# Design review: an antibody Fv against a DUF4065 domain protein

The target, a DUF4065 domain-containing protein from Mycobacteriales (possibly one domain of it): MASVHDVAAYLVDKFGVLGTMKLEKLAYYSQAWWVARNSVPLFPEHLEAWRMGPVCPELYVCHRRQNFVDSWAWGDVDALTSVEKQHIDAIADVYGAYSGFRLGDMTHQERPWNIAMAKGQNSTIEIEDMRSFFRERDTAGA

The starting Fv: VH: EVQLVESGGGLVQPGGSLRLSCAASEFTSWLSPFSWVRQAPGKGLEWVSVIINGGHIDYADSVKGRFTISRDSSKNTLYLQMNSLRAEDTAVYYCARAQRFGALAYWGQGTLVTVSS VL: DIQMTQPPSPLFASVGDRVTITCRASQSIEYSLAWYQQKPGKAPKLLIYKADSLDSGVPSRFSGSGSETEFTLTISSLQPDDFATYYCQQGYTGRATFGQGTKVEIK

The site centred on the target's Asp93 to Ser99, where a helix runs into a loop. Around it lay Trp33, Phe15, Glu110 and Arg137, also on the target. Numbering is sequential along each chain, not by an antibody scheme.

All structures and binding outcomes here were computed, and none was measured. Each candidate was built on and compared with the best design so far, called the parent.

## The Glu110 edge and CDR-L3

The first candidate combined heavy-chain H56F/Q99Y with light-chain E30L. His56 had packed against target Met106, Gln109 and Glu110, hydrogen-bonding to the last, while Gln99 grazed target Asp93 and Glu30 grazed target Lys22 and Phe68. Predicted binding went down sharply, and no reliable complex emerged. Phenylalanine cannot replace histidine's hydrogen bond, which may have contributed.

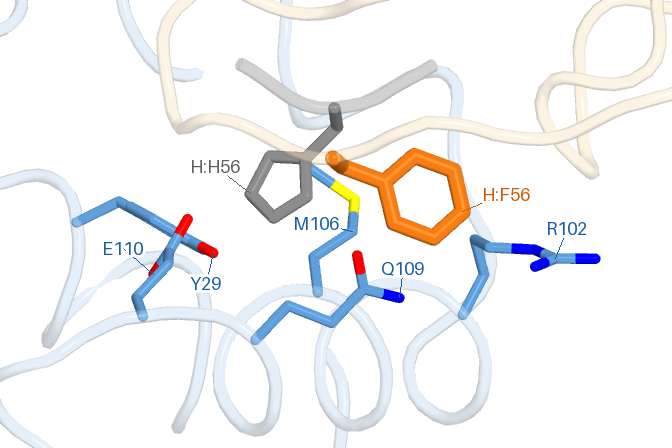
Heavy-chain H56F near target Met106, Gln109 and Glu110, with the old side chain gray, the new one orange and target residues blue. Each close-up shows one of several predicted models, with close polar atoms joined by dashes; the text follows the consensus of the predictions, so the two can differ.

Light-chain T93S/G94I altered CDR-L3 residues that brushed target Arg102 and Tyr98, respectively. Binding was expected to fall far below the parent's, and the model could not settle on a pose. Such slight contacts do not explain this, though the loop may have needed glycine's flexibility.

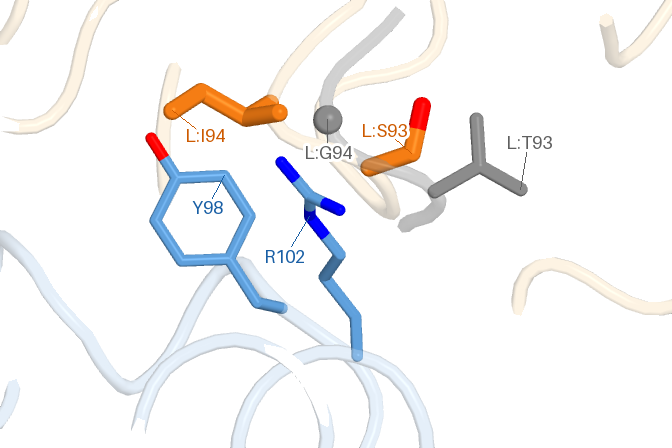
Light-chain T93S/G94I beside target Tyr98 and Arg102.

## CDR-H1 and CDR-H2 around Trp33

In heavy-chain L31A/R100S, Leu31 had rested on target Trp33 and Val94, and Arg100 had skimmed target Asp93. With these edits, predicted affinity fell steeply. Ala31 kept Val94 but no longer reached Trp33, while Ser100 stayed marginal. A methyl group was probably too small for this hydrophobic patch, although losing arginine's charge could also have mattered.

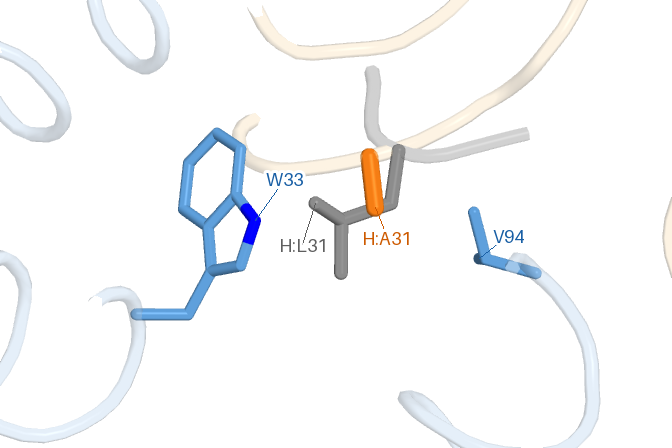
Heavy-chain L31A with target Trp33 and Val94.

Heavy-chain L31I/G54E changed the same leucine and a glycine whose backbone hydrogen-bonded to target Arg137. The variant was predicted to gain affinity and became the parent. Ile31 retained Trp33 and Val94, and Glu54 made no stable contact. Isoleucine preserved the hydrophobic bulk, but the contacts did not explain the gain.

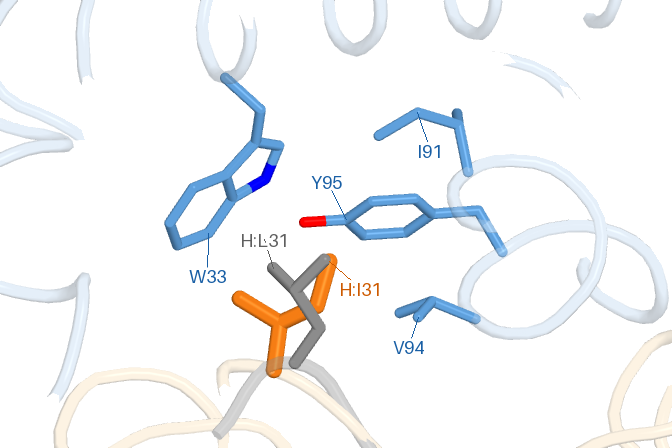
Heavy-chain L31I among target Trp33, Ile91, Val94 and Tyr95.

Next came heavy-chain S29Q/W30Y with light-chain S32Y. Ser29 had no regular partner, Trp30 lay against target Trp33 and Arg37, and Ser32 packed on target Ala97 and hydrogen-bonded to its backbone. Modelled binding dropped heavily, with no trustworthy pose. Tyrosine may have been too large for the serine's close approach to the target.

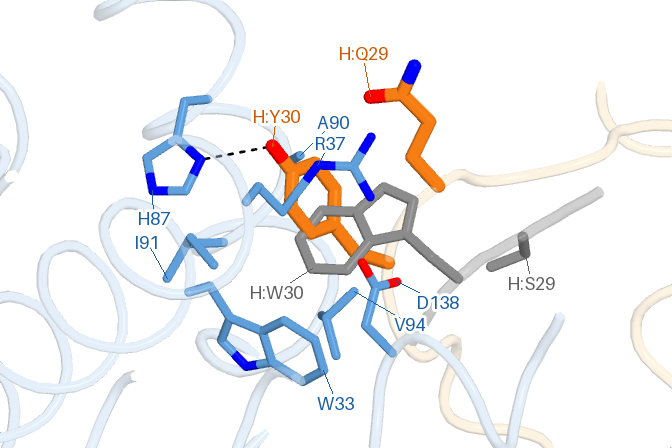
Heavy-chain S29Q/W30Y near target Trp33, Arg37 and His87.

Another candidate joined heavy-chain G55L/A98H to light-chain Y31F. Gly55 had just reached target Gln109 and Arg137, Ala98 had no steady partner, and Tyr31 touched target Phe15 and hydrogen-bonded to the Val17 backbone. The result was a better predicted binder, and all three edits were kept. Leu55 packed against target Trp33, Phe133, Phe134 and Arg137, Phe31 lay on target Val17, and His98 made no lasting contact. Heavy-chain Asn53 also gained a hydrogen bond to the target's Arg137 backbone. Covering an aromatic patch with leucine was the likeliest benefit, though it was not tested alone.

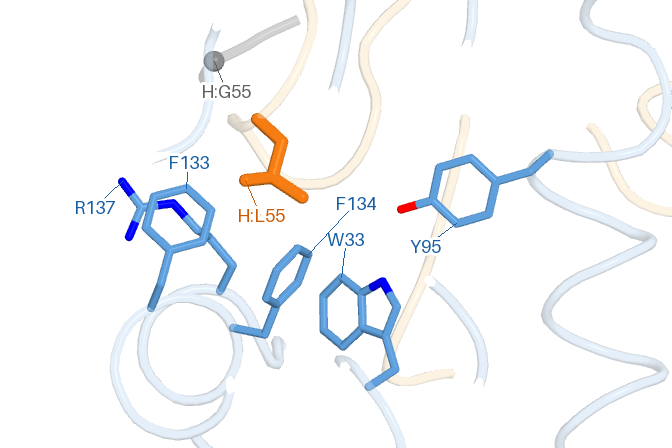
Heavy-chain G55L with target Trp33, Phe133, Phe134 and Arg137.

## The centre, from Asp93 to Tyr98

Heavy-chain S32N/I52D/F101R was tried with light-chain G94D. Ile52 had covered target Val94 and Tyr98, and Phe101 had packed on target Lys14 and Phe15, its backbone bonded to Asp93. Ser32 only grazed target Thr139, and Gly94 target Tyr98 and Arg102. Computed binding went down greatly, leaving no dependable pose. Putting charges in place of hydrophobic anchors was a plausible cause.

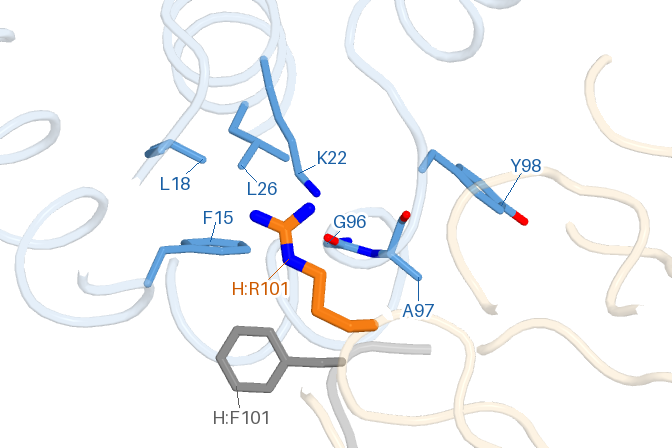
Heavy-chain F101R, laid onto the parent's pose, near target Phe15, Lys22 and Gly96.

Heavy-chain F27M/I31Q/I52L came with light-chain S32N. Phe27 had no steady contact, Ile31 sat on target Trp33 and Val94, Ile52 on target Val94 and Tyr98, and Ser32 held the target's Ala97 backbone. Binding was expected to decrease substantially. Gln31 merely brushed Val94, Leu52 shifted to target Tyr95, Asn32 lost the hydrogen bond, and Met27 remained uninvolved. Heavy-chain Glu54 gained a salt bridge to target Arg137, apparently too little to offset the looser centre.

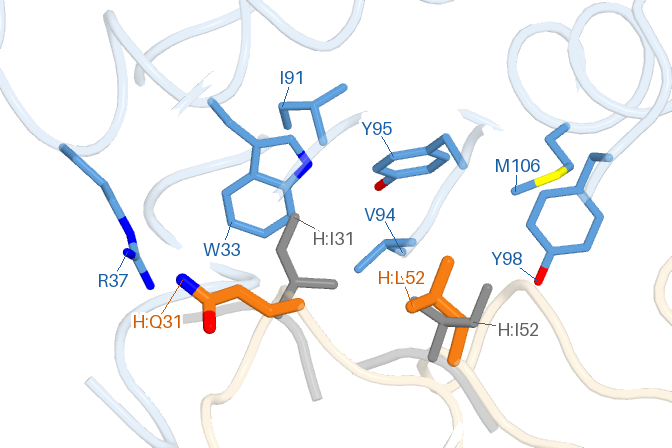
Heavy-chain I31Q/I52L around target Trp33, Val94, Tyr95 and Tyr98.

## The Arg37–His87 surface and Arg137

Heavy-chain W30M/N53W was paired with light-chain E30Y/T93D. Trp30 now spanned target Trp33, Arg37, His87, Ala90 and Ile91, and Asn53 bonded to the target's Arg137 backbone. Glu30 lay on target Phe68, and Thr93 skimmed target Arg102. Predicted affinity fell a long way, and the binder could not be placed with confidence. Losing a broad ring while crowding a small polar position may have been responsible.

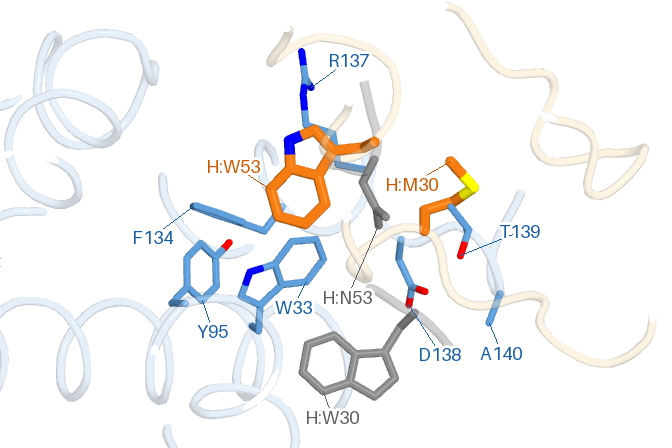
Heavy-chain W30M/N53W, laid onto the parent's pose, near target Trp33, Arg137 and Thr139.

Heavy-chain W30F/R100L replaced that same tryptophan and the arginine at the edge of target Asp93. The variant was predicted to lose affinity. Phe30 kept the tryptophan's packing partners and added backbone hydrogen bonding with target Thr139, while Leu100 hardly met Asp93. In CDR-H3, Gln99 lost its packing on Asp93, and Phe101 traded target Lys14 for Gly96 and Ala97. That rearrangement suggested R100L as the costlier edit.

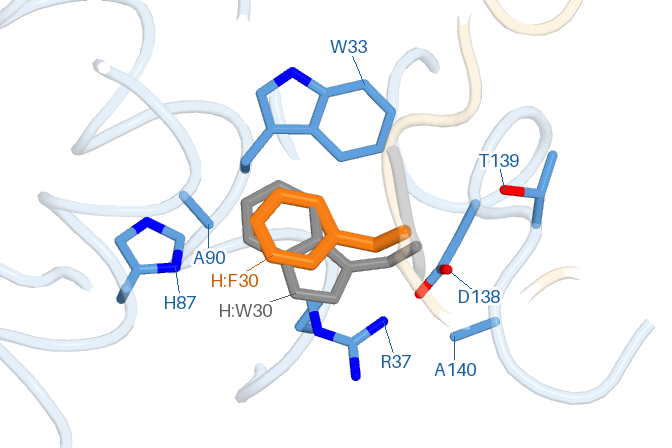
Heavy-chain W30F with target Trp33, Arg37, His87 and Thr139.

Heavy-chain F27Y/Q99T/G102W was combined with light-chain G94N. Gln99 had packed on target Asp93, and Gly102 had bonded to it backbone to backbone. Phe27 had no steady partner, and Gly94 brushed target Tyr98 and Arg102. Modelled binding dropped severely, without a credible pose. Tryptophan probably could not fit where the backbones met, and either glycine may have been needed for loop shape.

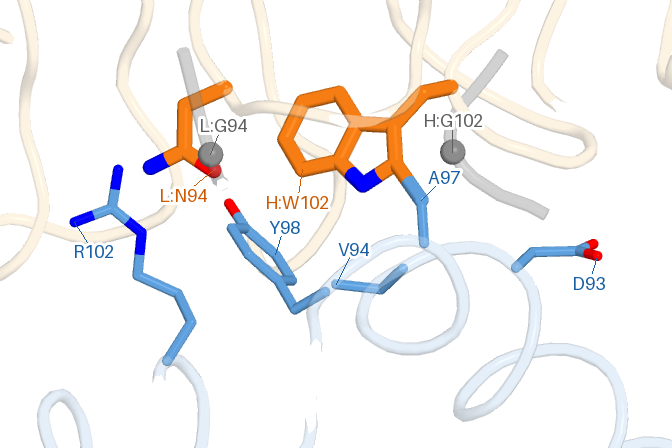
Heavy-chain G102W and light-chain G94N near target Asp93, Val94 and Tyr98.

Heavy-chain W30F/P33A/N53D was joined by light-chain G91N. Trp30 had covered the target surface from Trp33 to Ile91, Pro33 packed on target Val94, Asn53 held the target's Arg137 backbone, and Gly91 grazed target Ala97 and Tyr98. This gave a better predicted binder, which became the parent. Phe30 again kept its packing and bonded to target Thr139, Asp53 formed a salt bridge with Arg137, and Asn91 packed against Ala97 and Tyr98. Ala33 loosened on Val94, and heavy-chain Leu55 left target Trp33. Since W30F had also appeared in a losing candidate, the charge pair and added light-chain packing were plausible sources of the gain.

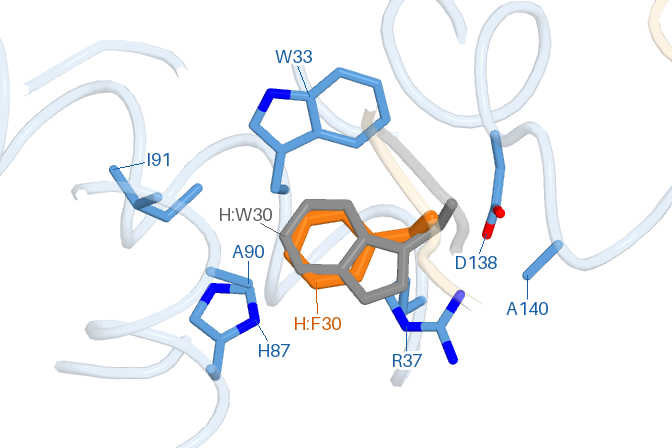
Heavy-chain W30F among target Trp33, Arg37, His87, Ala90 and Ile91.

Heavy-chain F30Y/I52A changed that phenylalanine and the isoleucine lying on target Val94 and Tyr98. Predicted binding went down. Tyr30 hydrogen-bonded to target His87 but gave up Trp33, Ile91 and Thr139, and Ala52 had no stable partner. The new polar contact seemed a poor trade for the lost packing.

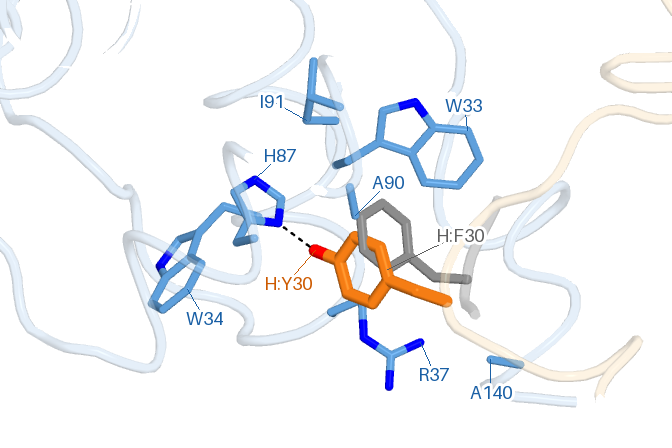
Heavy-chain F30Y near target Trp33, Arg37, His87 and Ile91.

## The Ala97 loop and the heavy-chain contacts opposite

Light-chain F31V/S32G/N91H/T93L edited residues that met target Val17, the Ala97 backbone, Ala97 and Tyr98, and, faintly, Arg102, in that order. Binding was expected to decrease relative to the parent. Val31 and Gly32 disengaged, His91 kept only Ala97, and Leu93 remained peripheral. Light-chain Tyr92 also lost its hold on target Ser99, suggesting that these loops gripped as a unit.

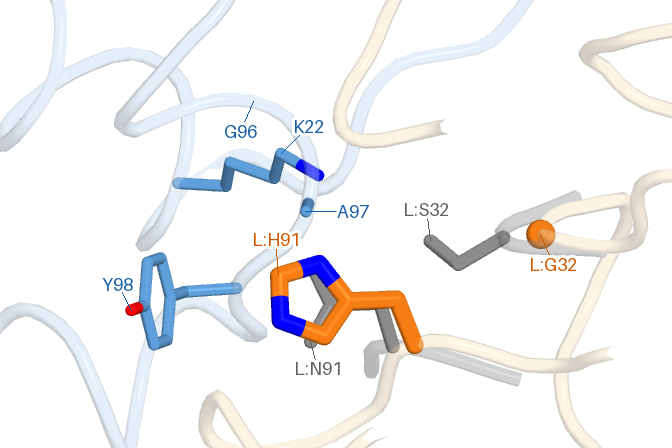
Light-chain S32G/N91H beside target Gly96, Ala97 and Tyr98.

Heavy-chain L55V with light-chain S32G shortened the leucine on target Phe133 and Arg137 and the serine bonded to target Ala97. Computed affinity fell. Val55 reached only Arg137, Gly32 again made no steady contact, and heavy-chain Ile52 slipped off target Val94. Both replacements were probably too short, though their costs could not be separated.

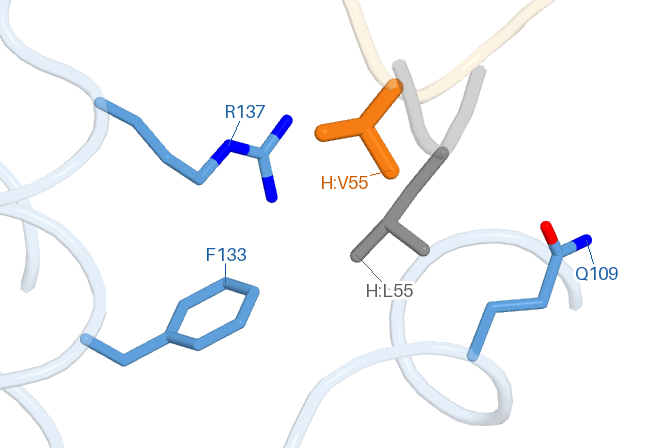
Heavy-chain L55V with target Gln109, Phe133 and Arg137.

Heavy-chain F30K/A33W came with light-chain T93E. Phe30 had covered the target's Arg37–His87 surface and bonded to Thr139, while Ala33 and Thr93 only skimmed target Val94 and Arg102, respectively. The variant was predicted to lose much affinity. Lys30 retained just a glancing contact with Arg37, whose positive charge may have repelled it. The new Trp33 packed on target Val94, Tyr95 and Tyr98, and Glu93 hydrogen-bonded to target Ser99, but these gains apparently could not replace the lost ring.

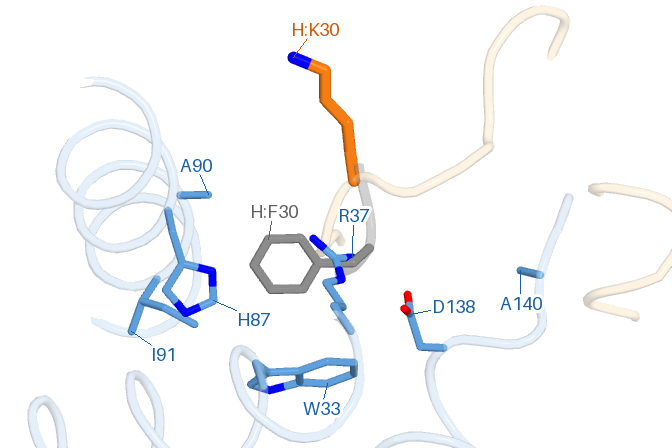
Heavy-chain F30K near target Trp33, Arg37, His87 and Ile91.

Heavy-chain S32N/H56N was combined with light-chain S32D/T93K. Heavy-chain Ser32 had grazed target Val94 and Thr139, and His56 had engaged target Met106, Gln109 and Glu110. Light-chain Ser32 held the target's Ala97 backbone, and Thr93 brushed target Arg102. Modelled binding dropped markedly. Asn56 kept only Met106, and Asp32 scarcely met Ala97. Asn32 bonded to Thr139 as heavy-chain Ser29 and Phe30 lost their bonds to it, and Lys93 made a backbone bond with Ala97. The new bonds seemingly did not make up for those displaced.

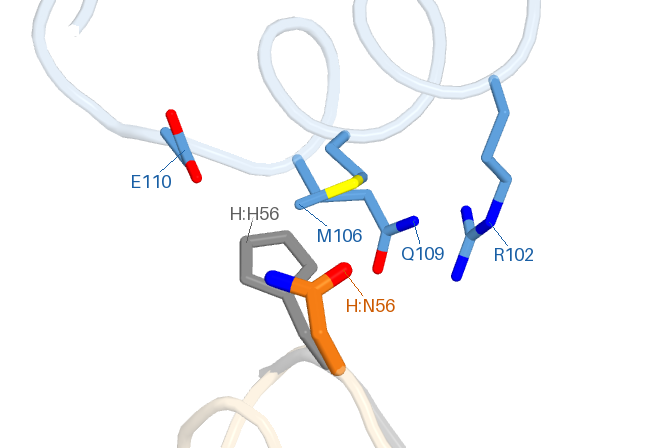
Heavy-chain H56N with target Met106, Gln109 and Glu110.

## The final design and what the target favors

The best design carried heavy-chain W30F/L31I/P33A/N53D/G54E/G55L/A98H and light-chain Y31F/G91N. It was predicted to bind far better than the start, with a confidently modelled interface.

Its sequence: VH: EVQLVESGGGLVQPGGSLRLSCAASEFTSFISAFSWVRQAPGKGLEWVSVIIDELHIDYADSVKGRFTISRDSSKNTLYLQMNSLRAEDTAVYYCARHQRFGALAYWGQGTLVTVSS VL: DIQMTQPPSPLFASVGDRVTITCRASQSIEFSLAWYQQKPGKAPKLLIYKADSLDSGVPSRFSGSGSETEFTLTISSLQPDDFATYYCQQNYTGRATFGQGTKVEIK

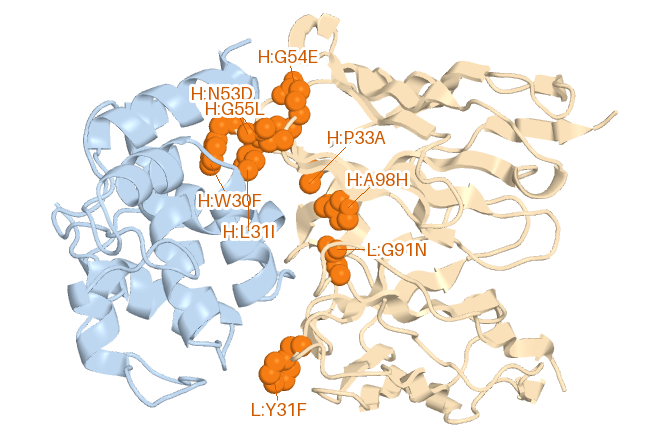
The final complex, with the target pale blue, the binder pale orange and side chains that differ from the start as orange spheres.

Every candidate carried several edits, so preferences at single positions remain inferences. The predictions favored a hydrophobic heavy-chain core: phenylalanine or tryptophan at 30 across target Trp33, Arg37 and Ile91, isoleucine at 31 and 52 around target Val94, leucine at 55 on target Phe133, and Phe101 on target Phe15. Around it they favored heavy-chain Asp53 against target Arg137 and His56 against target Glu110, with heavy-chain Arg100 and Gly102 retained beside target Asp93. On the light chain, they favored Phe31 on target Val17, a small hydrogen-bonding Ser32 at target Ala97, Asn91 against target Tyr98, and Tyr92 at target Ser99.

The predictions disfavored candidates that shrank the hydrophobic anchors or made them polar or charged, and those that replaced light-chain Ser32, Thr93 or Gly94 or heavy-chain Gly102. New hydrogen bonds did not rescue candidates that gave up central packing.